Scientist: The target is the bacterial FAD assembly factor SdhE: MNSSAPVTSSSPPPTGRDENEIVDPLAARRRRLHYRSWHRGTKEADILIGGFCDKHLADWGEAEIQWYEQLLEETDVDIMAWAIGTAPVPERYQGEIMSAMQALDYLSTP

The starting nanobody, numbered sequentially along its chain, is: DVQLQESGGGLVQAGGSLRLSCAASGSVFSLLVMGWWRQAPGKEREFVARINYLGITKLADSVKGRFTISIDSAENTLALQMNRLKPEDTAVYYCFALGEGAYWGQGTQVTVSS

This is the structural model for those sequences.
């Protein structure tokens, strides 16, 4: 009897980082934050906050998402003032994420 | 809408100075921030300097003490004074404004020869 035909696995192994570690517990929170970031109520707030969110949201883990969820509870007047430098940043929001928001480098494209 | 037009770029010897200007026109009454970004060949656009509507400035660490940003409100003209220029400052410099949108100029080339 001929048995020379090889049986091959059709599943390649995963490569790099396992994407399943990130997706499920944070996906709904990312969607809500994206929506909230783009629906601030003025064009300038939408562009600044939404644009920042678009650049960074996918890279955030839970701690950054929690920080951002708290930030978006603040008024847009305050968030915009901190981001553009017209008011000092409260200590609770100081750090790398706020520094990135103040860089305004995410406003490069419509 | 806002229109931005840069001028003042060119070739300058290392250690020299150059002043960039950016004229803003159109819906300028609601501008919150103006500034300068630059892009060197093969690199991403990077922040250089900005000024908000209260006149408060921020500069990138790489240019602090060498560059000064200012605005002439009567002319709606943003300026970047660049002193002690280095070859590493070679880039296309873009004027930027934030208001009801994000607005960019077309860029002006700055080349610093050693």
């Amino acid at each position: 009897m001929n048995s020379s035909a090889p049986v091959t696995s059709s599943s390649p192994p995963p490569t790099g980082r396992d994407e399943n570690e990130i997706v499920d517990p944070l996906a709904a929170r990312r969607r809500r934050l994206h929506y909230r970031s783009w629906h601030r109520g003025t064009k300038e707030a939408d562009i600044l906050i939404g644009g920042f969110c678009d650049k960074h949201l996918a890279d955030w883990g839970e701690a950054e998402i929690q920080w951002y969820e708290q930030l978006l509870e603040e008024t847009d007047v305050d968030i915009m003032a901190w981001a553009i430098g017209t008011a000092p940043v409260p200590e609770r929001y100081q750090g790398e994420i706020m520094s990135a928001m103040q860089a305004l480098d995410y406003l490069s494209t419509p | 809408d806002v229109q931005l037009q840069e001028s003042g770029g060119g070739l300058v010897q290392a250690g020299g100075s150059l002043r960039l200007s950016c004229a803003a026109s159109g819906s300028v009454f609601s501008l919150l921030v103006m500034g300068w970004w630059r892009q060197a060949p093969g690199k991403e656009r990077e922040f250089v300097a900005r000024i908000n509507y209260l006149g408060i400035t921020k500069l990138a660490d790489s240019v602090k003490g060498r560059f000064t940003i200012s605005i002439d409100s009567a002319e709606n003209t943003l300026a970047l004074q660049m002193n002690r220029l280095k070859p590493e400052d070679t880039a296309v410099y873009y004027c930027f404004a934030l208001g009801e949108g994000a607005y960019w100029g077309q860029g002006t080339q700055v080349t610093v020869s050693s």

Where does it sit?

Colleague: Across the target's helical residues K43, E44, I47, L48, M80, I84, Q102 and A103, and its loop residues G85, T86, L104, D105 and L107 through P110. All structures and outcomes here are computed rather than measured, so real binding may differ.

Scientist: How does F96M/L98Q, in CDR3, change binding?

Colleague: It sharply erodes predicted binding. F96 lies against target L107, and L98 against target I47 and L48, but the variant has no reliable placement. Polar glutamine may suit that greasy patch poorly, though either substitution could be responsible.

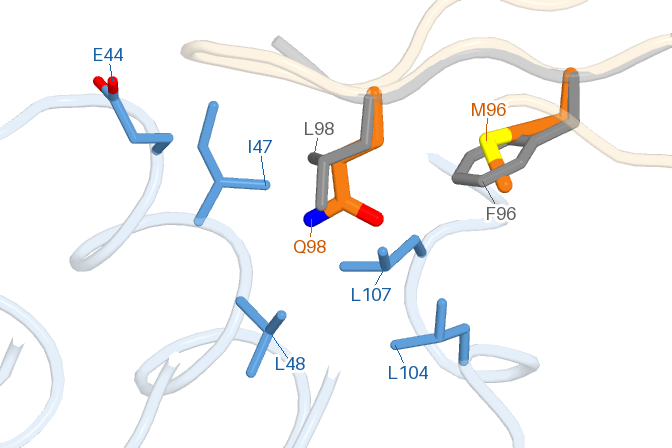
F96M/L98Q overlaid on the earlier pose near target E44, I47, L48, L104 and L107, with old side chains gray, new ones orange and target residues blue. Only one of the repeated predictions is pictured each time, with dashes for its possible hydrogen bonds; only those that persist from model to model count as bonds in the text.

Scientist: Would you keep or drop G99D, in the same loop?

Colleague: Drop it; predicted binding suffers. G99 only grazes target E44, and with aspartate the pose becomes uncertain. The loop may need glycine's small size or flexibility.

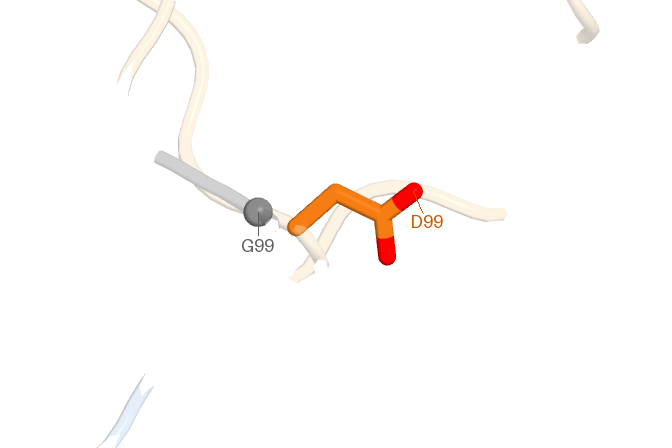
G99D, with no target residue close enough to draw.

Scientist: Does A102V, also in CDR3, make this a better binder?

Colleague: Yes, in the prediction. Alanine just brushes target I47, while the larger valine rests on target L107, a plausible hydrophobic match. Binder W104 loses L107, but binder L32 gains target I84. This becomes the parent sequence.

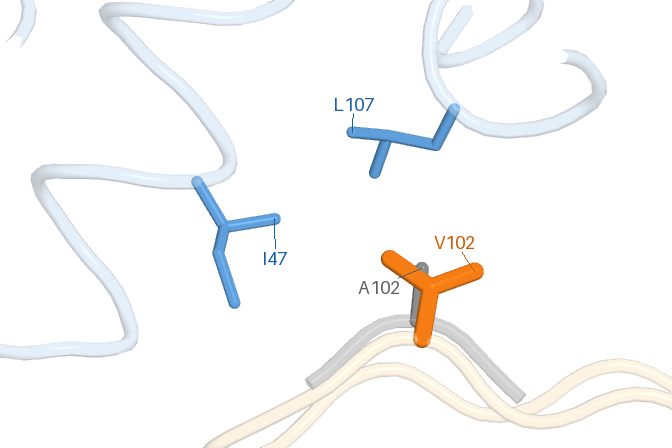
A102V with target I47 and L107.

Scientist: What does L31F in CDR1 do?

Colleague: It weakens predicted binding. Neither side chain touches the target consistently, yet binder L32 loses target I84 and binder R50 stops resting on target L104. The ring may disturb its neighbors indirectly.

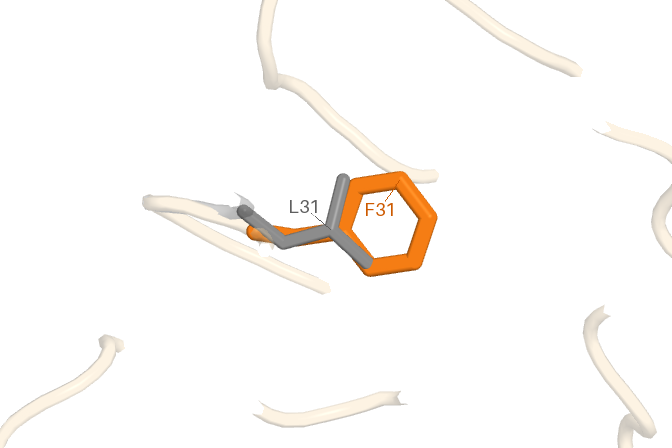
L31F, with no target residue near enough to show.

Scientist: Keep or drop L98G?

Colleague: Drop it; expected binding falls steeply. In the parent sequence, L98 now leans on target L107. Glycine removes that side chain and leaves no dependable pose, suggesting this position needs nonpolar bulk.

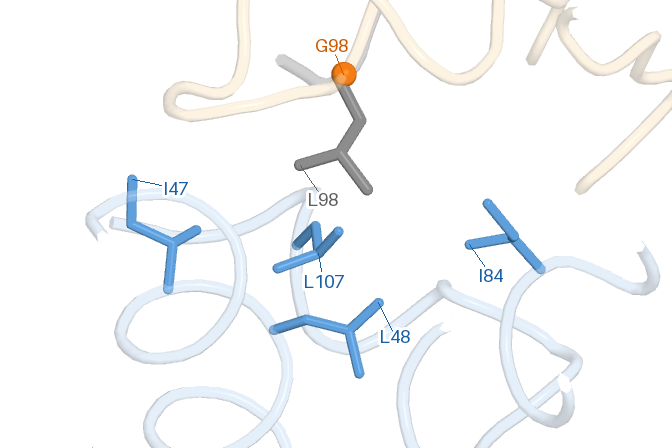
L98G overlaid on the earlier pose, with target I47, L48, I84 and L107.

Scientist: Is L98V/G101A a better binder?

Colleague: No, it is predicted to be much worse. L98 touches target L107 and G101 skims target I47, but the variant finds no convincing fit. Valine may be too short, or alanine may restrict CDR3; the pair can't tell us which.

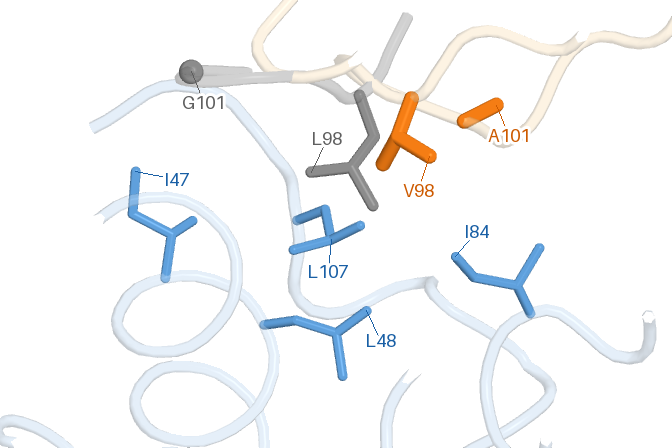
L98V/G101A with target I47, L48, I84 and L107.

Scientist: How does F29D in CDR1 affect binding?

Colleague: Predicted binding drops greatly. F29 has no lasting target contact, so contacts don't explain why the pose turns unreliable. Perhaps the ring supports the loop from within, which charged aspartate would do poorly.

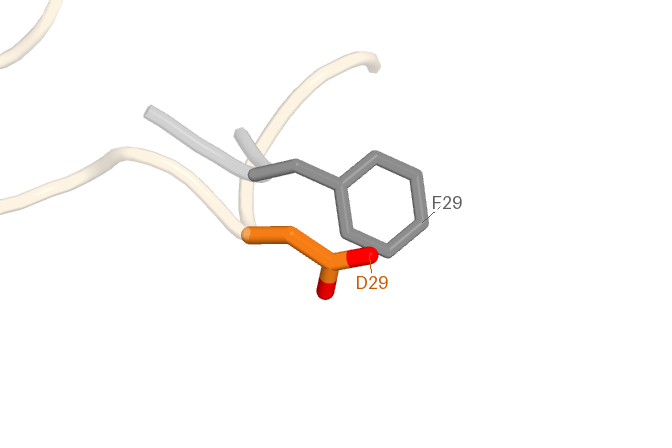
F29D, with no target residue within drawing range.

Scientist: Would you keep G99R?

Colleague: Drop it; modelled binding suffers badly. Like glycine, arginine only grazes target E44, despite its opposite charge, and binder L98 loses target L107. Both charges fare worse here, which points toward loop shape.

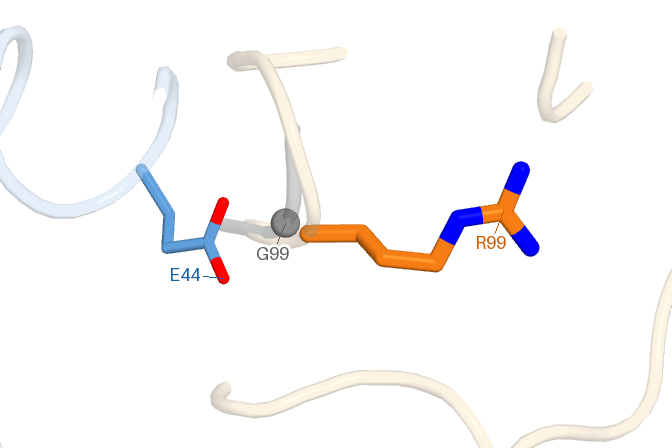
G99R with target E44.

Scientist: Does L98Y make a better binder?

Colleague: Yes, it is predicted to. Where leucine rests on target L107 alone, tyrosine also reaches target E44, I47, L48 and M80, and hydrogen-bonds to the E44 backbone. Binder L32 loses target I84, but the ring seems to fill this largely hydrophobic patch better. It joins A102V in the parent sequence.

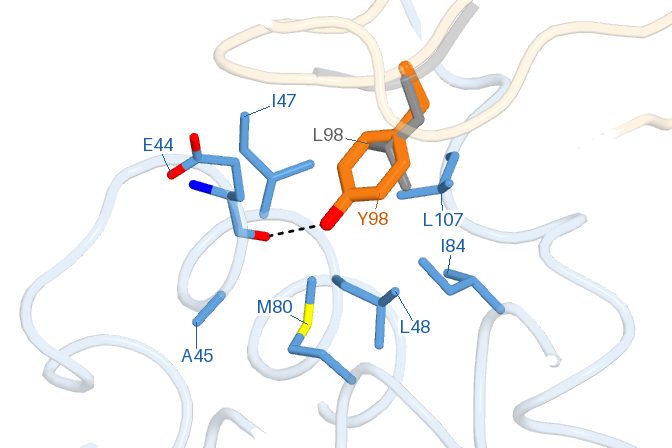
L98Y with target E44, A45, I47, L48, M80, I84 and L107.

Scientist: What is the effect of Y53W/Y98W?

Colleague: A large loss of predicted binding. Y53 in CDR2 lies on target I84 and T86, and Y98 covers the patch just described. With two tryptophans, no trustworthy pose emerges. Either could be too bulky.

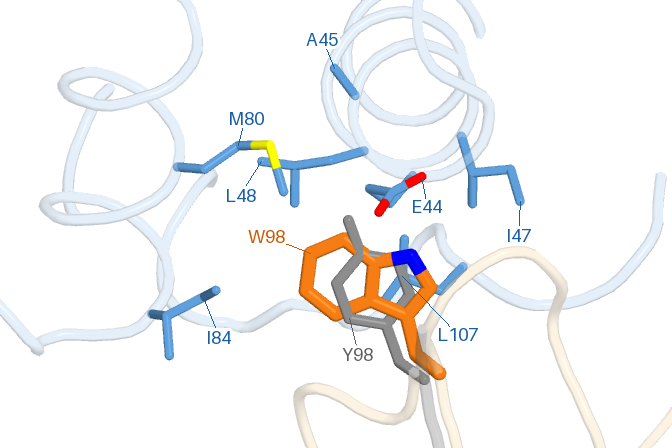
The Y98W substitution with target E44, A45, I47, L48, M80, I84 and L107.

Scientist: Keep or drop L32P/V33D, in CDR1?

Colleague: Drop it; computed binding is far poorer. L32 meets target E44, and V33 meets target I84 and L104, whereas the variant can't be placed with confidence. Proline may distort the loop, or aspartate may put a charge against those nonpolar side chains.

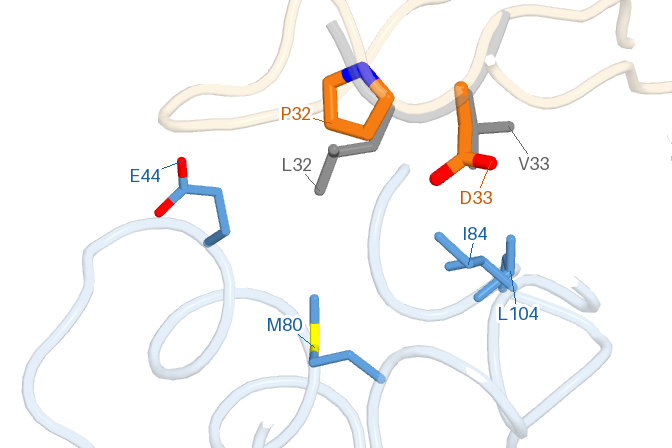
L32P/V33D overlaid on the earlier pose, with target E44, M80, I84 and L104.

Scientist: Does L54K/Y98F improve the binder?

Colleague: Yes, according to the prediction. In CDR2, lysine keeps leucine's contact with target T86. Phenylalanine keeps tyrosine's nonpolar contacts without the hydrogen bond, so that bond appears dispensable. Binder E100 also stops resting on target E44. Neither substitution can be credited alone, and both enter the parent sequence.

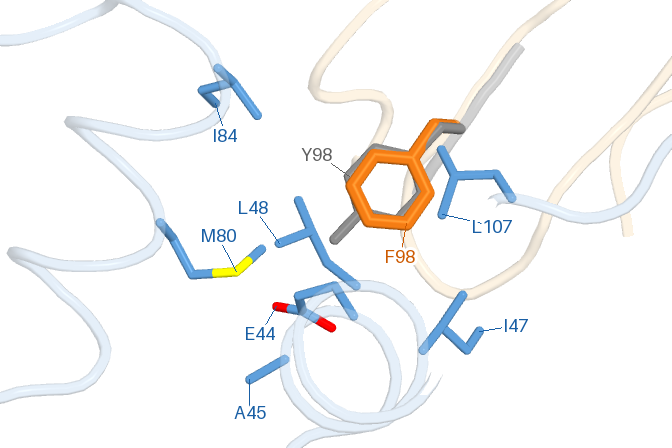
The Y98F substitution with target E44, A45, I47, L48, M80, I84 and L107.

Scientist: How does G99V change things?

Colleague: It severely erodes predicted binding. Glycine's light touch on target E44 gives way to an uncertain pose. Since an uncharged replacement also fares badly, the loop probably depends on glycine itself.

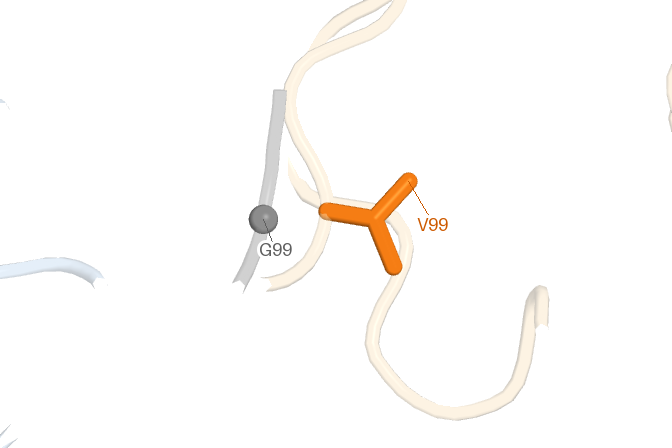
G99V, with no target residue close enough to appear.

Scientist: Would you keep or drop E100M, in CDR3?

Colleague: Either way; predicted binding hardly shifts. E100 lies against target K43, near the like charge of target E44. Methionine removes that charge and touches both, without clear benefit. The parent sequence stays.

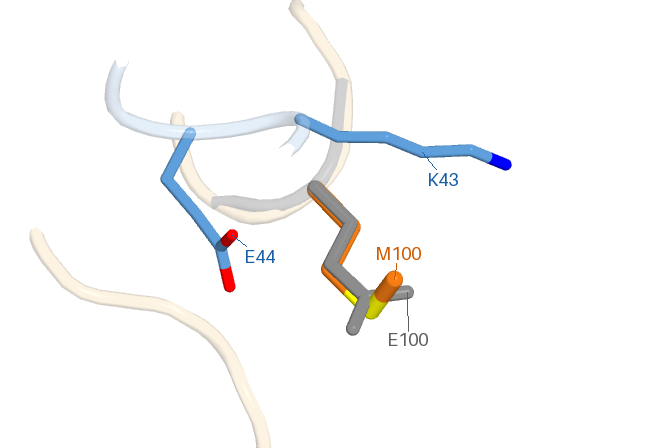
E100M with target K43 and E44.

Scientist: Is I56Q, in CDR2, a better binder?

Colleague: No, it is predicted to be about the same. Both side chains merely brush target G85 and T86, so polarity probably matters little at this edge. I56 stays.

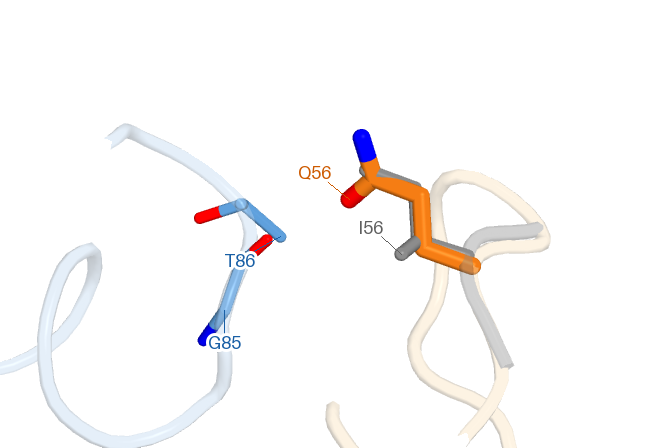
I56Q with target G85 and T86.

Scientist: What does E100A do?

Colleague: It leaves expected binding much as it is. Alanine still touches target K43 and removes the like charge near target E44. The position seems tolerant of size and charge, and E100 stays.

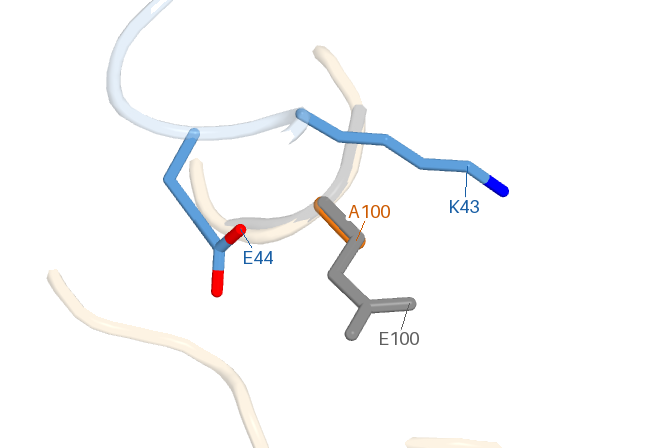
E100A with target K43 and E44.

Scientist: Keep or drop N52F/Y53H, in CDR2?

Colleague: Drop it; predicted binding suffers greatly. N52 hydrogen-bonds to the backbone of target I84 and G85 and touches target T86, while phenylalanine only rests on I84. Histidine loses tyrosine's hold on I84 and T86. Binder V33 also loses target L104, and binder K54 loses T86. The missing hydrogen bonds may matter, but neither substitution is isolated.

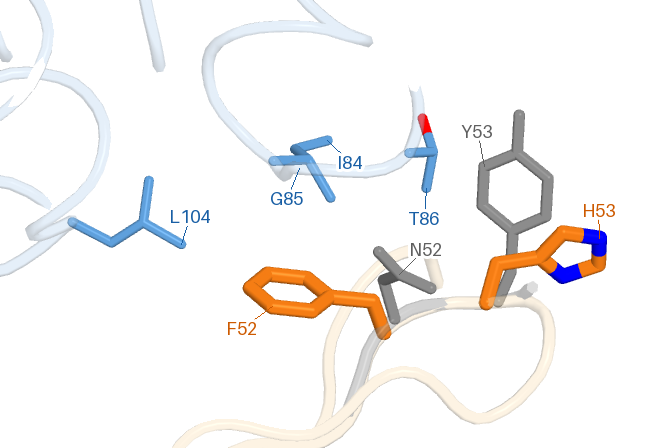
N52F/Y53H with target I84, G85, T86 and L104.

Scientist: Which design is best overall?

Colleague: The one carrying L54K/L98F/A102V, with a confidently modelled interface and far better predicted binding than the start: DVQLQESGGGLVQAGGSLRLSCAASGSVFSLLVMGWWRQAPGKEREFVARINYKGITKLADSVKGRFTISIDSAENTLALQMNRLKPEDTAVYYCFAFGEGVYWGQGTQVTVSS

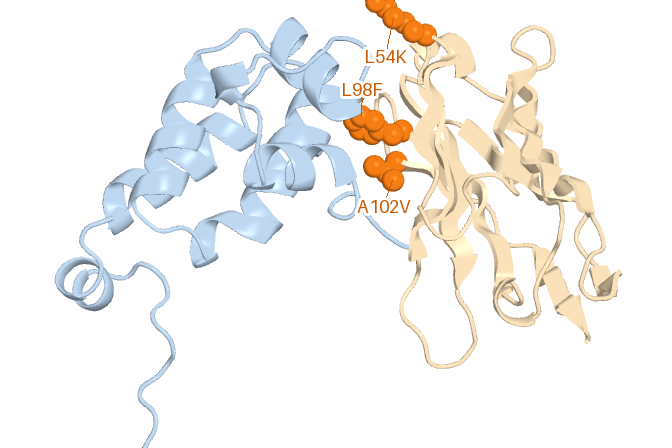
The final complex, with the target pale blue, the binder pale orange and side chains that differ from the start as orange spheres.

Scientist: So what does this target want from a binder?

Colleague: The predictions favor phenylalanine or tyrosine at binder position 98, against target E44, I47, L48, M80 and L107. Valine at 102 adds nonpolar contact with L107, which binder F96 also touches.

The favored design keeps binder N52 and R50 for backbone hydrogen bonds, to target I84 and G85 and to target Q102 respectively. Binder Y53 covers target I84 and T86, and nonpolar V33 meets target I84 and L104. From the framework, W37 touches target D105, while R45 and W104 lie along the target's tail.

Binder positions 56 and 100 look tolerant, and lysine is accommodated at 54. The predictions argue against stripping the side chain from 98, replacing G99, or introducing F29D or L31F, even though those CDR1 positions have no consistent target contact. They also disfavor tryptophans at both 53 and 98, and the paired substitutions at 32/33, 52/53, 96/98 and 98/101, where individual effects remain unresolved.